The target was 2,4-dihydroxyhept-2-ene-1,7-dioic acid aldolase from Rhodobacterales.

Target sequence: MLTASAYLETANGSKYLQQLCKHFAHKVPVEYDATSAKAAMPAGPATMQADENGLHMVVTAEDDATMKRAKFVFEDHLKKFAFREPFDSLDWTDGTAGEAAA

Starting antibody Fv, numbered sequentially along each chain: VH: EVQLVQSGAEVKKPGASVKVSCKASGYTFTRHYMHWVRQAPGQGLEWIGGIVPRFGDAKYRQKFQGRVTMTADTSTSTVYMELSSLRSEDTAVYYCARLSLIRLSGYYVVVIDVWGQGTLVTVSS VL: DVQVTQSPSSLSASVGDRVTITCRSSQSLIDFFFLTTLSWYLHKPGKAPQLLIYEASNRASGVPDRFSGSGSGTDFTLTISSLQPEDFATYYCMQDYDDPYTFGQGTKVEIK

Backbone model:
Amino acid sequence: MLTASAYLETANGSKYLQQLCKHFAHKVPVEYDATSAKAAMPAGPATMQADENGLHMVVTAEDDATMKRAKFVFEDHLKKFAFREPFDSLDWTDGTAGEAAA
Amino acid sequence: EVQLVQSGAEVKKPGASVKVSCKASGYTFTRHYMHWVRQAPGQGLEWIGGIVPRFGDAKYRQKFQGRVTMTADTSTSTVYMELSSLRSEDTAVYYCARLSLIRLSGYYVVVIDVWGQGTLVTVSS
Amino acid sequence: DVQVTQSPSSLSASVGDRVTITCRSSQSLIDFFFLTTLSWYLHKPGKAPQLLIYEASNRASGVPDRFSGSGSGTDFTLTISSLQPEDFATYYCMQDYDDPYTFGQGTKVEIK
């Protein structure tokens, strides 16, 4: 199980976390509150943590092709929700194979 | 085992309302989207709408907008669909259906897998 | 709205026949999770619909090997390789790409 993480600096971390979760909940199991989330995404378990400085995202996948899709899903949706503070891309840091980031 | 058990058949007059219940068991109720689908006599299956039980967020097919309300009671693991201003063309079997995840190699897919037994609603003068 | 159209609307067949049903979507059904959002259901009067195929080509648990699904994008096929007595039913394709979710009009498979 591959892992990757990214952090978006924003004052709206909680807002975006909740928007993402509400959207995904139509299709996948999601548990969240204003600052934390777990989602059973098709690629693998994903988590989010929001604080006053931004939004931390962790995605998992079993192979590189699926990981690319997992990253795209979060990045694409976040760009749409953050239309008033646009960004080009997220800086993903790849983790070690074997388990979801804690 | 996962089960969806619906309320019994209803006979209604035009202009009335009907409220159909769907009680879920055997899974974590708040984690799954619930669809409502109907089948009128001699017709195919028609999606009415769906609800996210944890948040009460519902979406309805446009033709039902303004006449349908879906609610969830997490304390009883029950979803309700209320259809108002009934007309004869609303005569149908109404189904609740759960959206779930199925594991495939390397990923999960999302599918409607469990259906209630159906509730016949008859609208006649 | 995404529309799906089945063909044929009905057919008559004998036990042992190969049956093919098609479903065409008005747009691609590959969603934002990169899943193909097309499934097939079997429906008999007085019973709940029963899932046969999901993500275009995967058999649901307990579904016999004679059922297969194929296709991608906009054109999909359900095949029953050797029709059995219990397979006489109405078959529906369904898209869950986006709301409103829609079913094909159905294909009734009747005994010849």

Nothing here was measured experimentally; both the structures and the binding effects are computational predictions.

The first design changed light-chain Phe34 to Arg, removing a CDR-L1 ring that rested against the target's helical Arg69 and Phe72. It ranked lower, and the starting sequence remained the working design. The model could not place the complex reliably, but losing an aromatic contact and bringing a positive charge near target Arg69 were plausible costs.

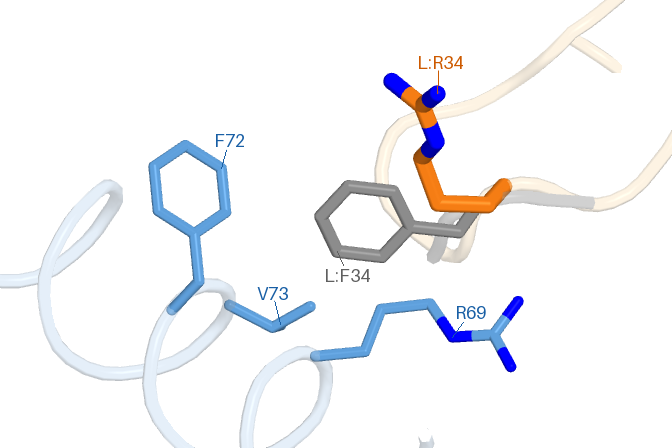
Light-chain Phe34 to Arg, with the old side chain gray, the new one orange, and target Arg69, Phe72 and Val73 blue. Here and below, any dashes link polar atoms that lie close in one sampled model; the discussion ignores those that don't recur across predictions.

Next came heavy-chain Tyr33 to Val, in CDR-H1, where the tyrosine lay against target His26. The calculation strongly favored the replacement, and it entered the working design. Valine still touched His26, and heavy-chain Arg31 gained contact with target Pro29, although light-chain Tyr97 lost a backbone hydrogen bond to target Lys27. A smaller side chain probably fitted more comfortably against this helix.

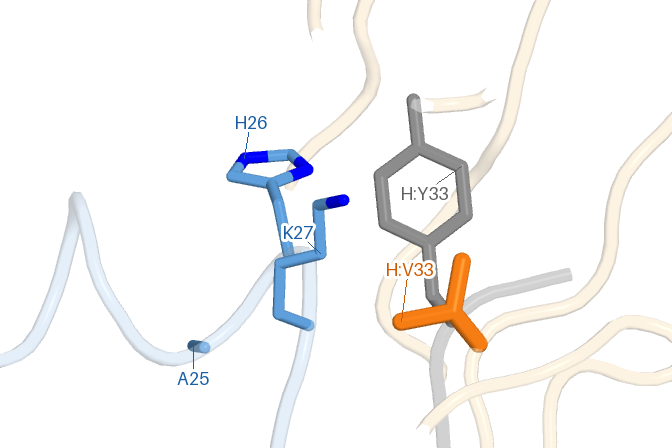
Heavy-chain Tyr33 to Val beside target Ala25, His26 and Lys27.

The third design combined heavy-chain Lys59 to His with light-chain Phe32 to Ser and Phe33 to Gln. On the target, the lysine had touched His26; Phe32 had met His23, Phe24 and His77; and Phe33 had spanned Phe24, Lys27, Val28, Met41, Pro42 and Val73. The combination ranked far lower. The binder shifted, and the new histidine made little contact. Serine hydrogen-bonded to target Asp76 and His77, while glutamine kept only Met41, Pro42 and Val73. Polar contacts may have been poor compensation for buried aromatic surface, though no single replacement could be blamed.

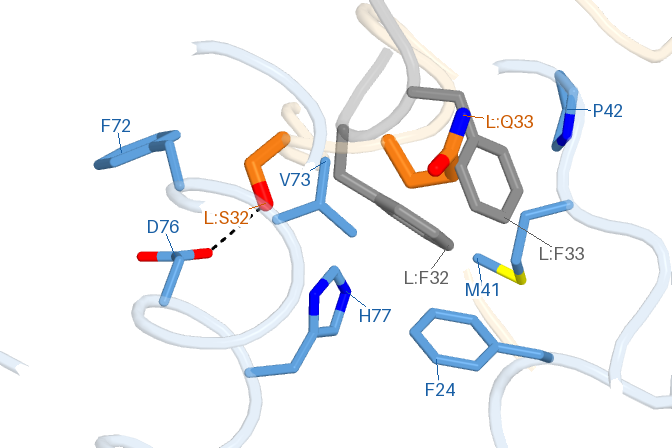
Light-chain Phe33 to Gln and Phe32 to Ser among target Phe24, Met41, Pro42, Phe72, Val73, Asp76 and His77.

Heavy-chain Tyr108 to Phe altered a CDR-H3 residue that leaned on target Pro42 and shared a backbone-to-backbone hydrogen bond with it. The ranking hardly moved, so tyrosine stayed. Phenylalanine kept that bond and touched target Ala40, Met41 and Pro42, while the salt bridge from heavy-chain Arg103 to target Glu62 disappeared. The hydroxyl seemed dispensable.

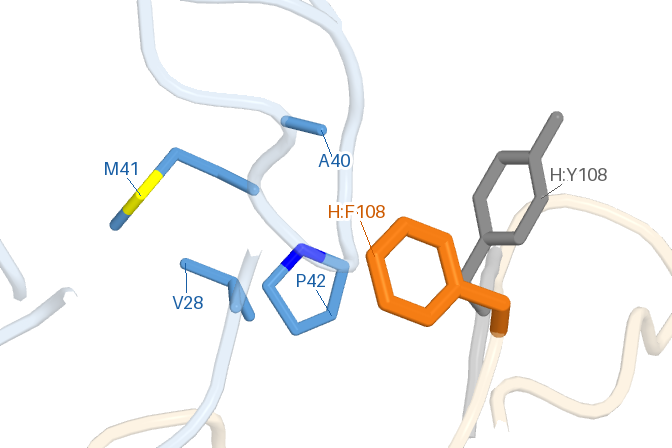
Heavy-chain Tyr108 to Phe with target Val28, Ala40, Met41 and Pro42.

Light-chain Phe32 to Ile removed the ring beside target His23, Phe24 and His77. Predicted binding was about the same, and the replacement was not kept. Isoleucine settled against target Phe72, Asp76 and His77, suggesting that a nonaromatic hydrophobe could find comparable packing nearby.

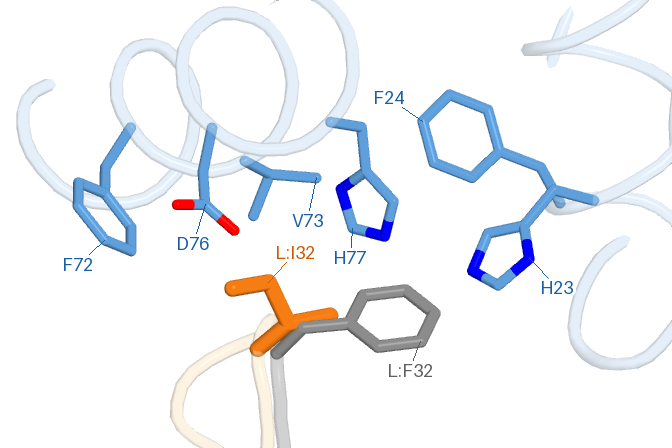
Light-chain Phe32 to Ile among target His23, Phe24, Phe72, Val73, Asp76 and His77.

Heavy-chain Val52 to Thr was then joined with light-chain Phe32 to Trp and Phe34 to Tyr. The valine had contacted target Ala25 and His26, while the rings occupied the target's His23/Phe24/His77 and Arg69/Phe72 patches, respectively. This design was strongly disfavored by the calculation. Threonine only grazed Ala25, tryptophan exchanged His23 for target Val73, and tyrosine retained both partners. Added polarity or bulk at close-fitting sites could have been responsible, but the effects were not separable.

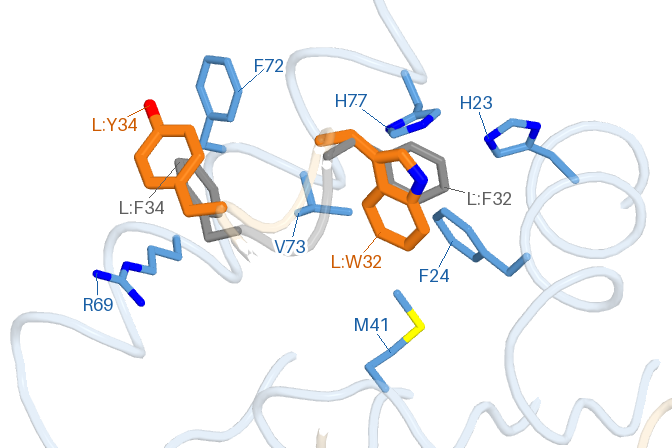
Light-chain Phe32 to Trp and Phe34 to Tyr with target His23, Phe24, Met41, Arg69, Phe72, Val73 and His77.

Another design made heavy-chain Arg54 to Phe together with light-chain Thr37 to Arg and Asp96 to Ser. Arg54 had formed a salt bridge with target Glu31; Thr37 had brushed target Lys27, to which Asp96 made a backbone hydrogen bond. Together they were predicted to diminish binding greatly. All three new residues made only marginal contact, and heavy-chain Val110 left Lys27, despite some gains elsewhere. Removing an acid and adding a base near that lysine may have been electrostatically costly.

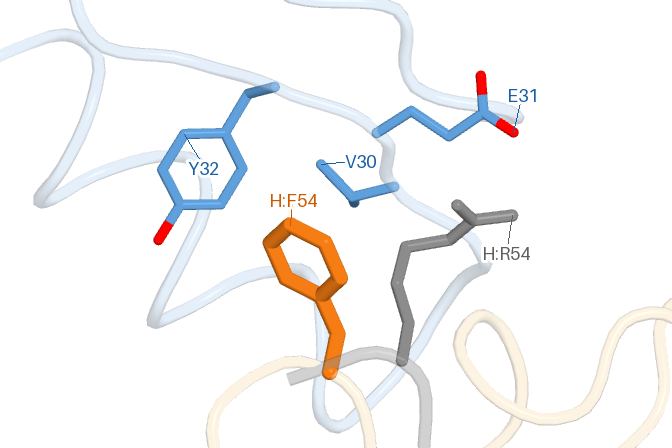
Heavy-chain Arg54 to Phe beside target Val30, Glu31 and Tyr32.

Heavy-chain Arg31 to Ser and Leu101 to Asp came with light-chain Tyr101 to Phe. Both heavy-chain residues had touched target Pro29, the arginine also pairing with target Glu31, while the tyrosine skimmed target Lys27. The design ranked much lower. No dependable arrangement of the complex emerged, so contacts could not explain this, although a carboxylate would be expected to suit the proline poorly.

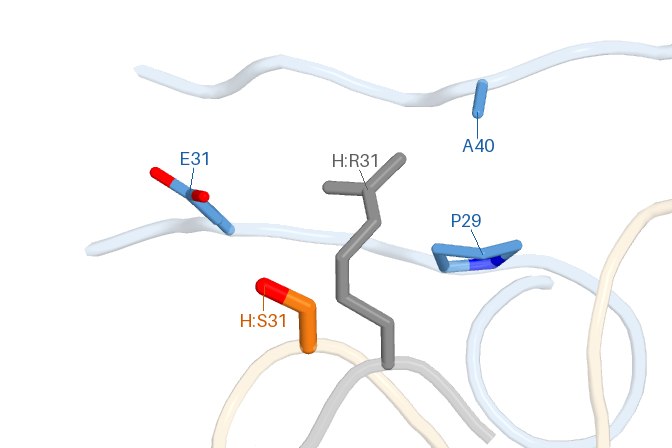
Heavy-chain Arg31 to Ser with target Pro29, Glu31 and Ala40.

Heavy-chain Phe55 to Tyr added a hydroxyl to a CDR-H2 ring lying on the target strand at Val30 and Tyr32. It was predicted to boost binding and joined the working design. The new tyrosine stayed against target Tyr32 and hydrogen-bonded to its backbone, while heavy-chain Tyr108 lost its packing against target Pro42. Satisfying an exposed backbone group on the strand was the likely benefit.

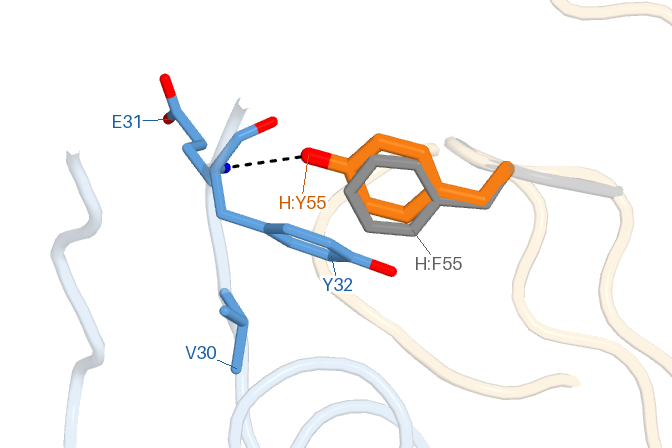
Heavy-chain Phe55 to Tyr beside target Val30, Glu31 and Tyr32.

The tenth design carried heavy-chain Leu101 to Lys with light-chain Phe32 to Tyr and Tyr97 to Lys. On the target, the leucine had covered Val28 and Pro29, the phenylalanine had met His23, Phe24 and His77, and Tyr97 had scarcely reached Lys27. The calculation showed no real preference, and the working design stood. Light-chain Tyr32 added a hydrogen bond to His23, heavy-chain Lys101 retained only Pro29, and light-chain Lys97 had no stable partner. Small gains and losses may have cancelled.

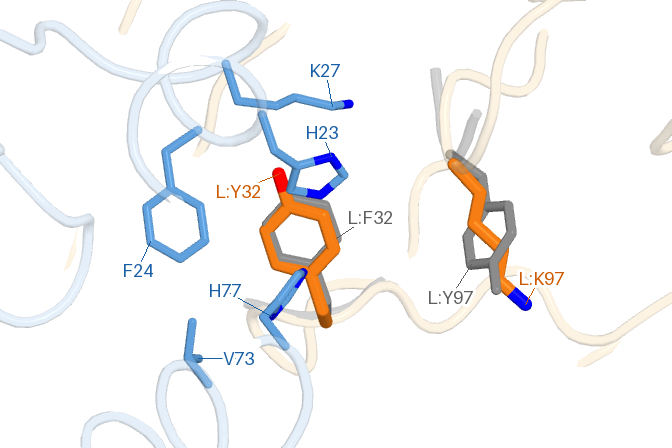
Light-chain Phe32 to Tyr and Tyr97 to Lys with target His23, Phe24, Lys27, Val73 and His77.

Heavy-chain Tyr108 to Leu revisited the residue whose backbone bonded to target Pro42. It ranked about level and was set aside. The bond survived, as one might expect of an interaction requiring no side chain, though heavy-chain Leu101 lost touch with target Val28.

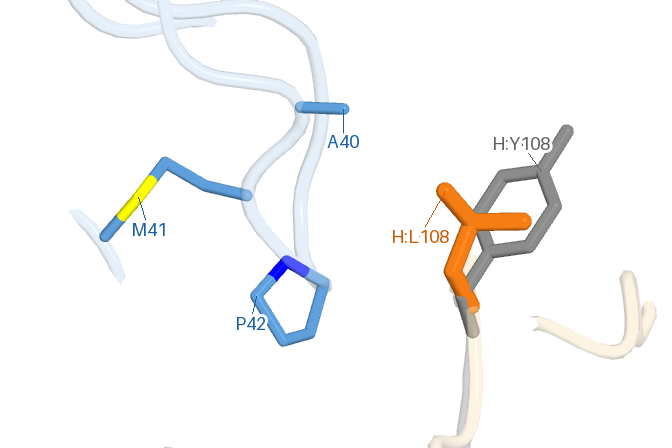
Heavy-chain Tyr108 to Leu near target Ala40, Met41 and Pro42.

Heavy-chain Leu101 to Tyr put a ring where leucine had covered target Val28 and Pro29. With predicted binding essentially unchanged, leucine was retained. Tyrosine met the same loop residues, and heavy-chain Asp57 gained a hydrogen bond to target His26. The site apparently had room for extra bulk without rewarding it.

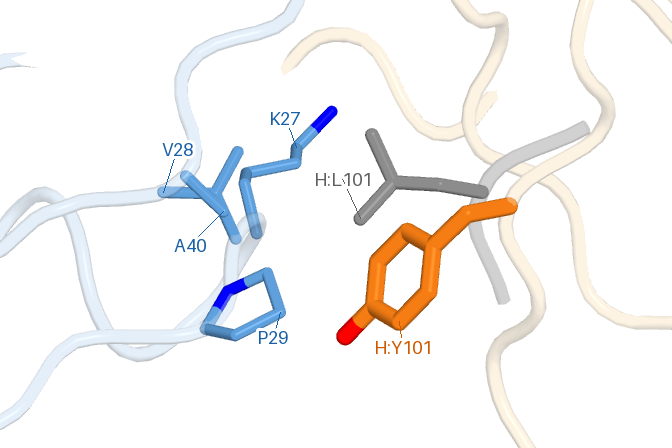
Heavy-chain Leu101 to Tyr with target Lys27, Val28, Pro29 and Ala40.

Three heavy-chain replacements followed together: Asp57 to Glu, Leu101 to Val and Tyr108 to Leu. The originals had supplied, respectively, a salt bridge to target Lys22, contact with target Val28 and Pro29, and the backbone bond to target Pro42. The calculation heavily disfavored this set. Glutamate kept the bridge and leucine the bond, but valine reached only Pro29, and heavy-chain Arg103 parted from target Glu62. Since Tyr108 to Leu had been neutral alone, suspicion fell on the other two or the combination; the contacts did not account for so large a drop.

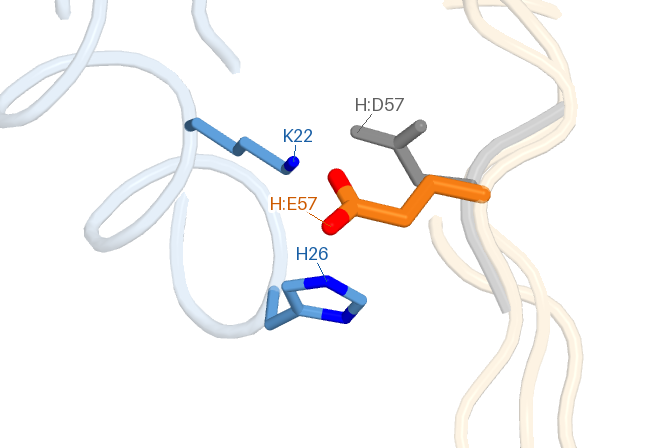
Heavy-chain Asp57 to Glu beside target Lys22 and His26.

Heavy-chain Tyr108 to Met placed a flexible side chain on the residue bonded to target Pro42. It ranked neither appreciably higher nor lower and was not adopted. The backbone bond again persisted, supporting the view that the main chain did most of the work here.

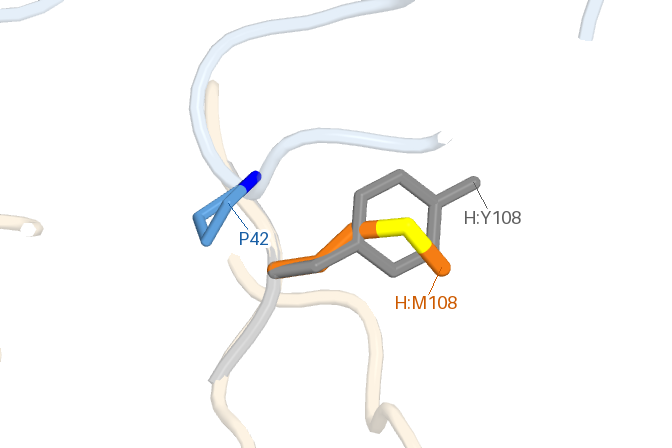
Heavy-chain Tyr108 to Met next to target Pro42.

Heavy-chain Val33 to Ile added one carbon to the side chain touching target His26. This was predicted to diminish binding sharply, so valine remained. Isoleucine reached both His26 and target Lys27, while heavy-chain Leu101 lost target Val28. With tyrosine also ranking far below valine, limited space against the helix seemed the best explanation.

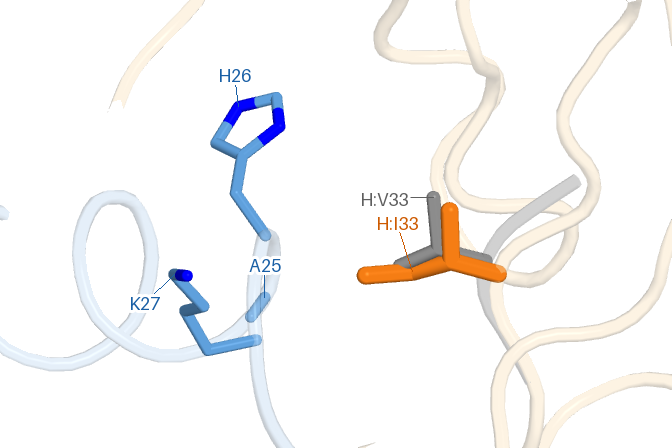
Heavy-chain Val33 to Ile beside target Ala25, His26 and Lys27.

Heavy-chain Arg54 to Leu was combined with light-chain Phe32 to Tyr and Tyr97 to Lys. The arginine had paired with target Glu31, the phenylalanine had lain against target His23, Phe24 and His77, and Tyr97 had grazed target Lys27. This combination ranked higher and became the working design. Light-chain Tyr32 preserved the ring contacts and hydrogen-bonded to His23, whereas the new leucine and lysine hardly met the target. The same light-chain pair had brought no gain alongside heavy-chain Leu101 to Lys, so the accompanying replacement apparently mattered. The contacts did not show why giving up a salt bridge was affordable.

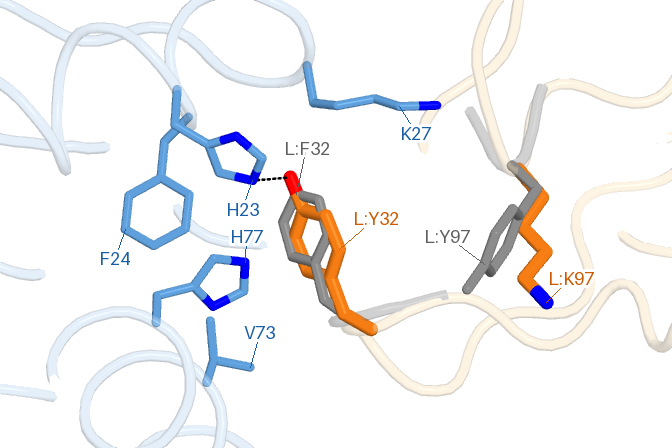
Light-chain Phe32 to Tyr and Tyr97 to Lys among target His23, Phe24, Lys27, Val73 and His77.

That design was the best overall and ranked far higher than the start. It carried heavy-chain Tyr33 to Val, Arg54 to Leu and Phe55 to Tyr, plus light-chain Phe32 to Tyr and Tyr97 to Lys, and its interface was modelled with confidence.

Final sequence: VH: EVQLVQSGAEVKKPGASVKVSCKASGYTFTRHVMHWVRQAPGQGLEWIGGIVPLYGDAKYRQKFQGRVTMTADTSTSTVYMELSSLRSEDTAVYYCARLSLIRLSGYYVVVIDVWGQGTLVTVSS VL: DVQVTQSPSSLSASVGDRVTITCRSSQSLIDYFFLTTLSWYLHKPGKAPQLLIYEASNRASGVPDRFSGSGSGTDFTLTISSLQPEDFATYYCMQDKDDPYTFGQGTKVEIK

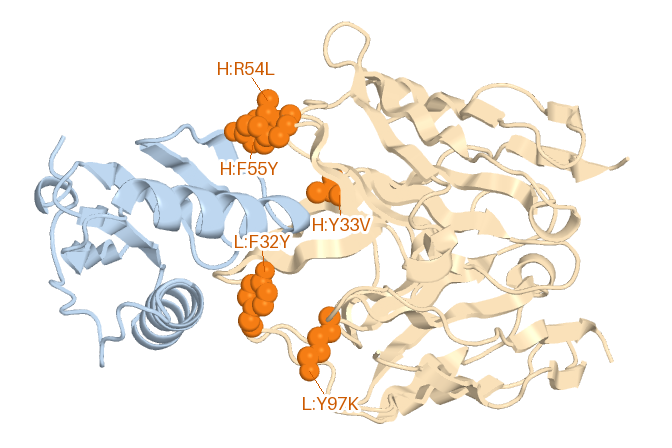
The final complex, with the target pale blue, the binder pale orange, and side chains differing from the start as orange spheres.

For this target, the predictions favored a hydrophobic CDR-L1. Light-chain Phe33 covered the target around Val28, Met41, Pro42 and Val73, light-chain Phe34 met target Arg69 and Phe72, and light-chain position 32 accepted Phe, Ile or Tyr. On the heavy chain, the clearest preferences were a compact valine at 33 against target His26 and a tyrosine at 55 bonding to the backbone of target Tyr32. Heavy-chain 108 held target Pro42 through its backbone and accepted several large hydrophobes, while heavy-chain 101 took Leu or Tyr. The best model also paired heavy-chain Asp57, heavy-chain Arg103 and light-chain Asp96 with target Lys22, Glu62 and Lys27, respectively.

The predictions argued against extra bulk at heavy-chain 33 and arginine at light-chain 34. More tentatively, because the replacements came in groups, they disfavored exchanging the CDR-L1 rings for smaller polar residues, placing an acid against target Pro29, or losing the acid beside target Lys27.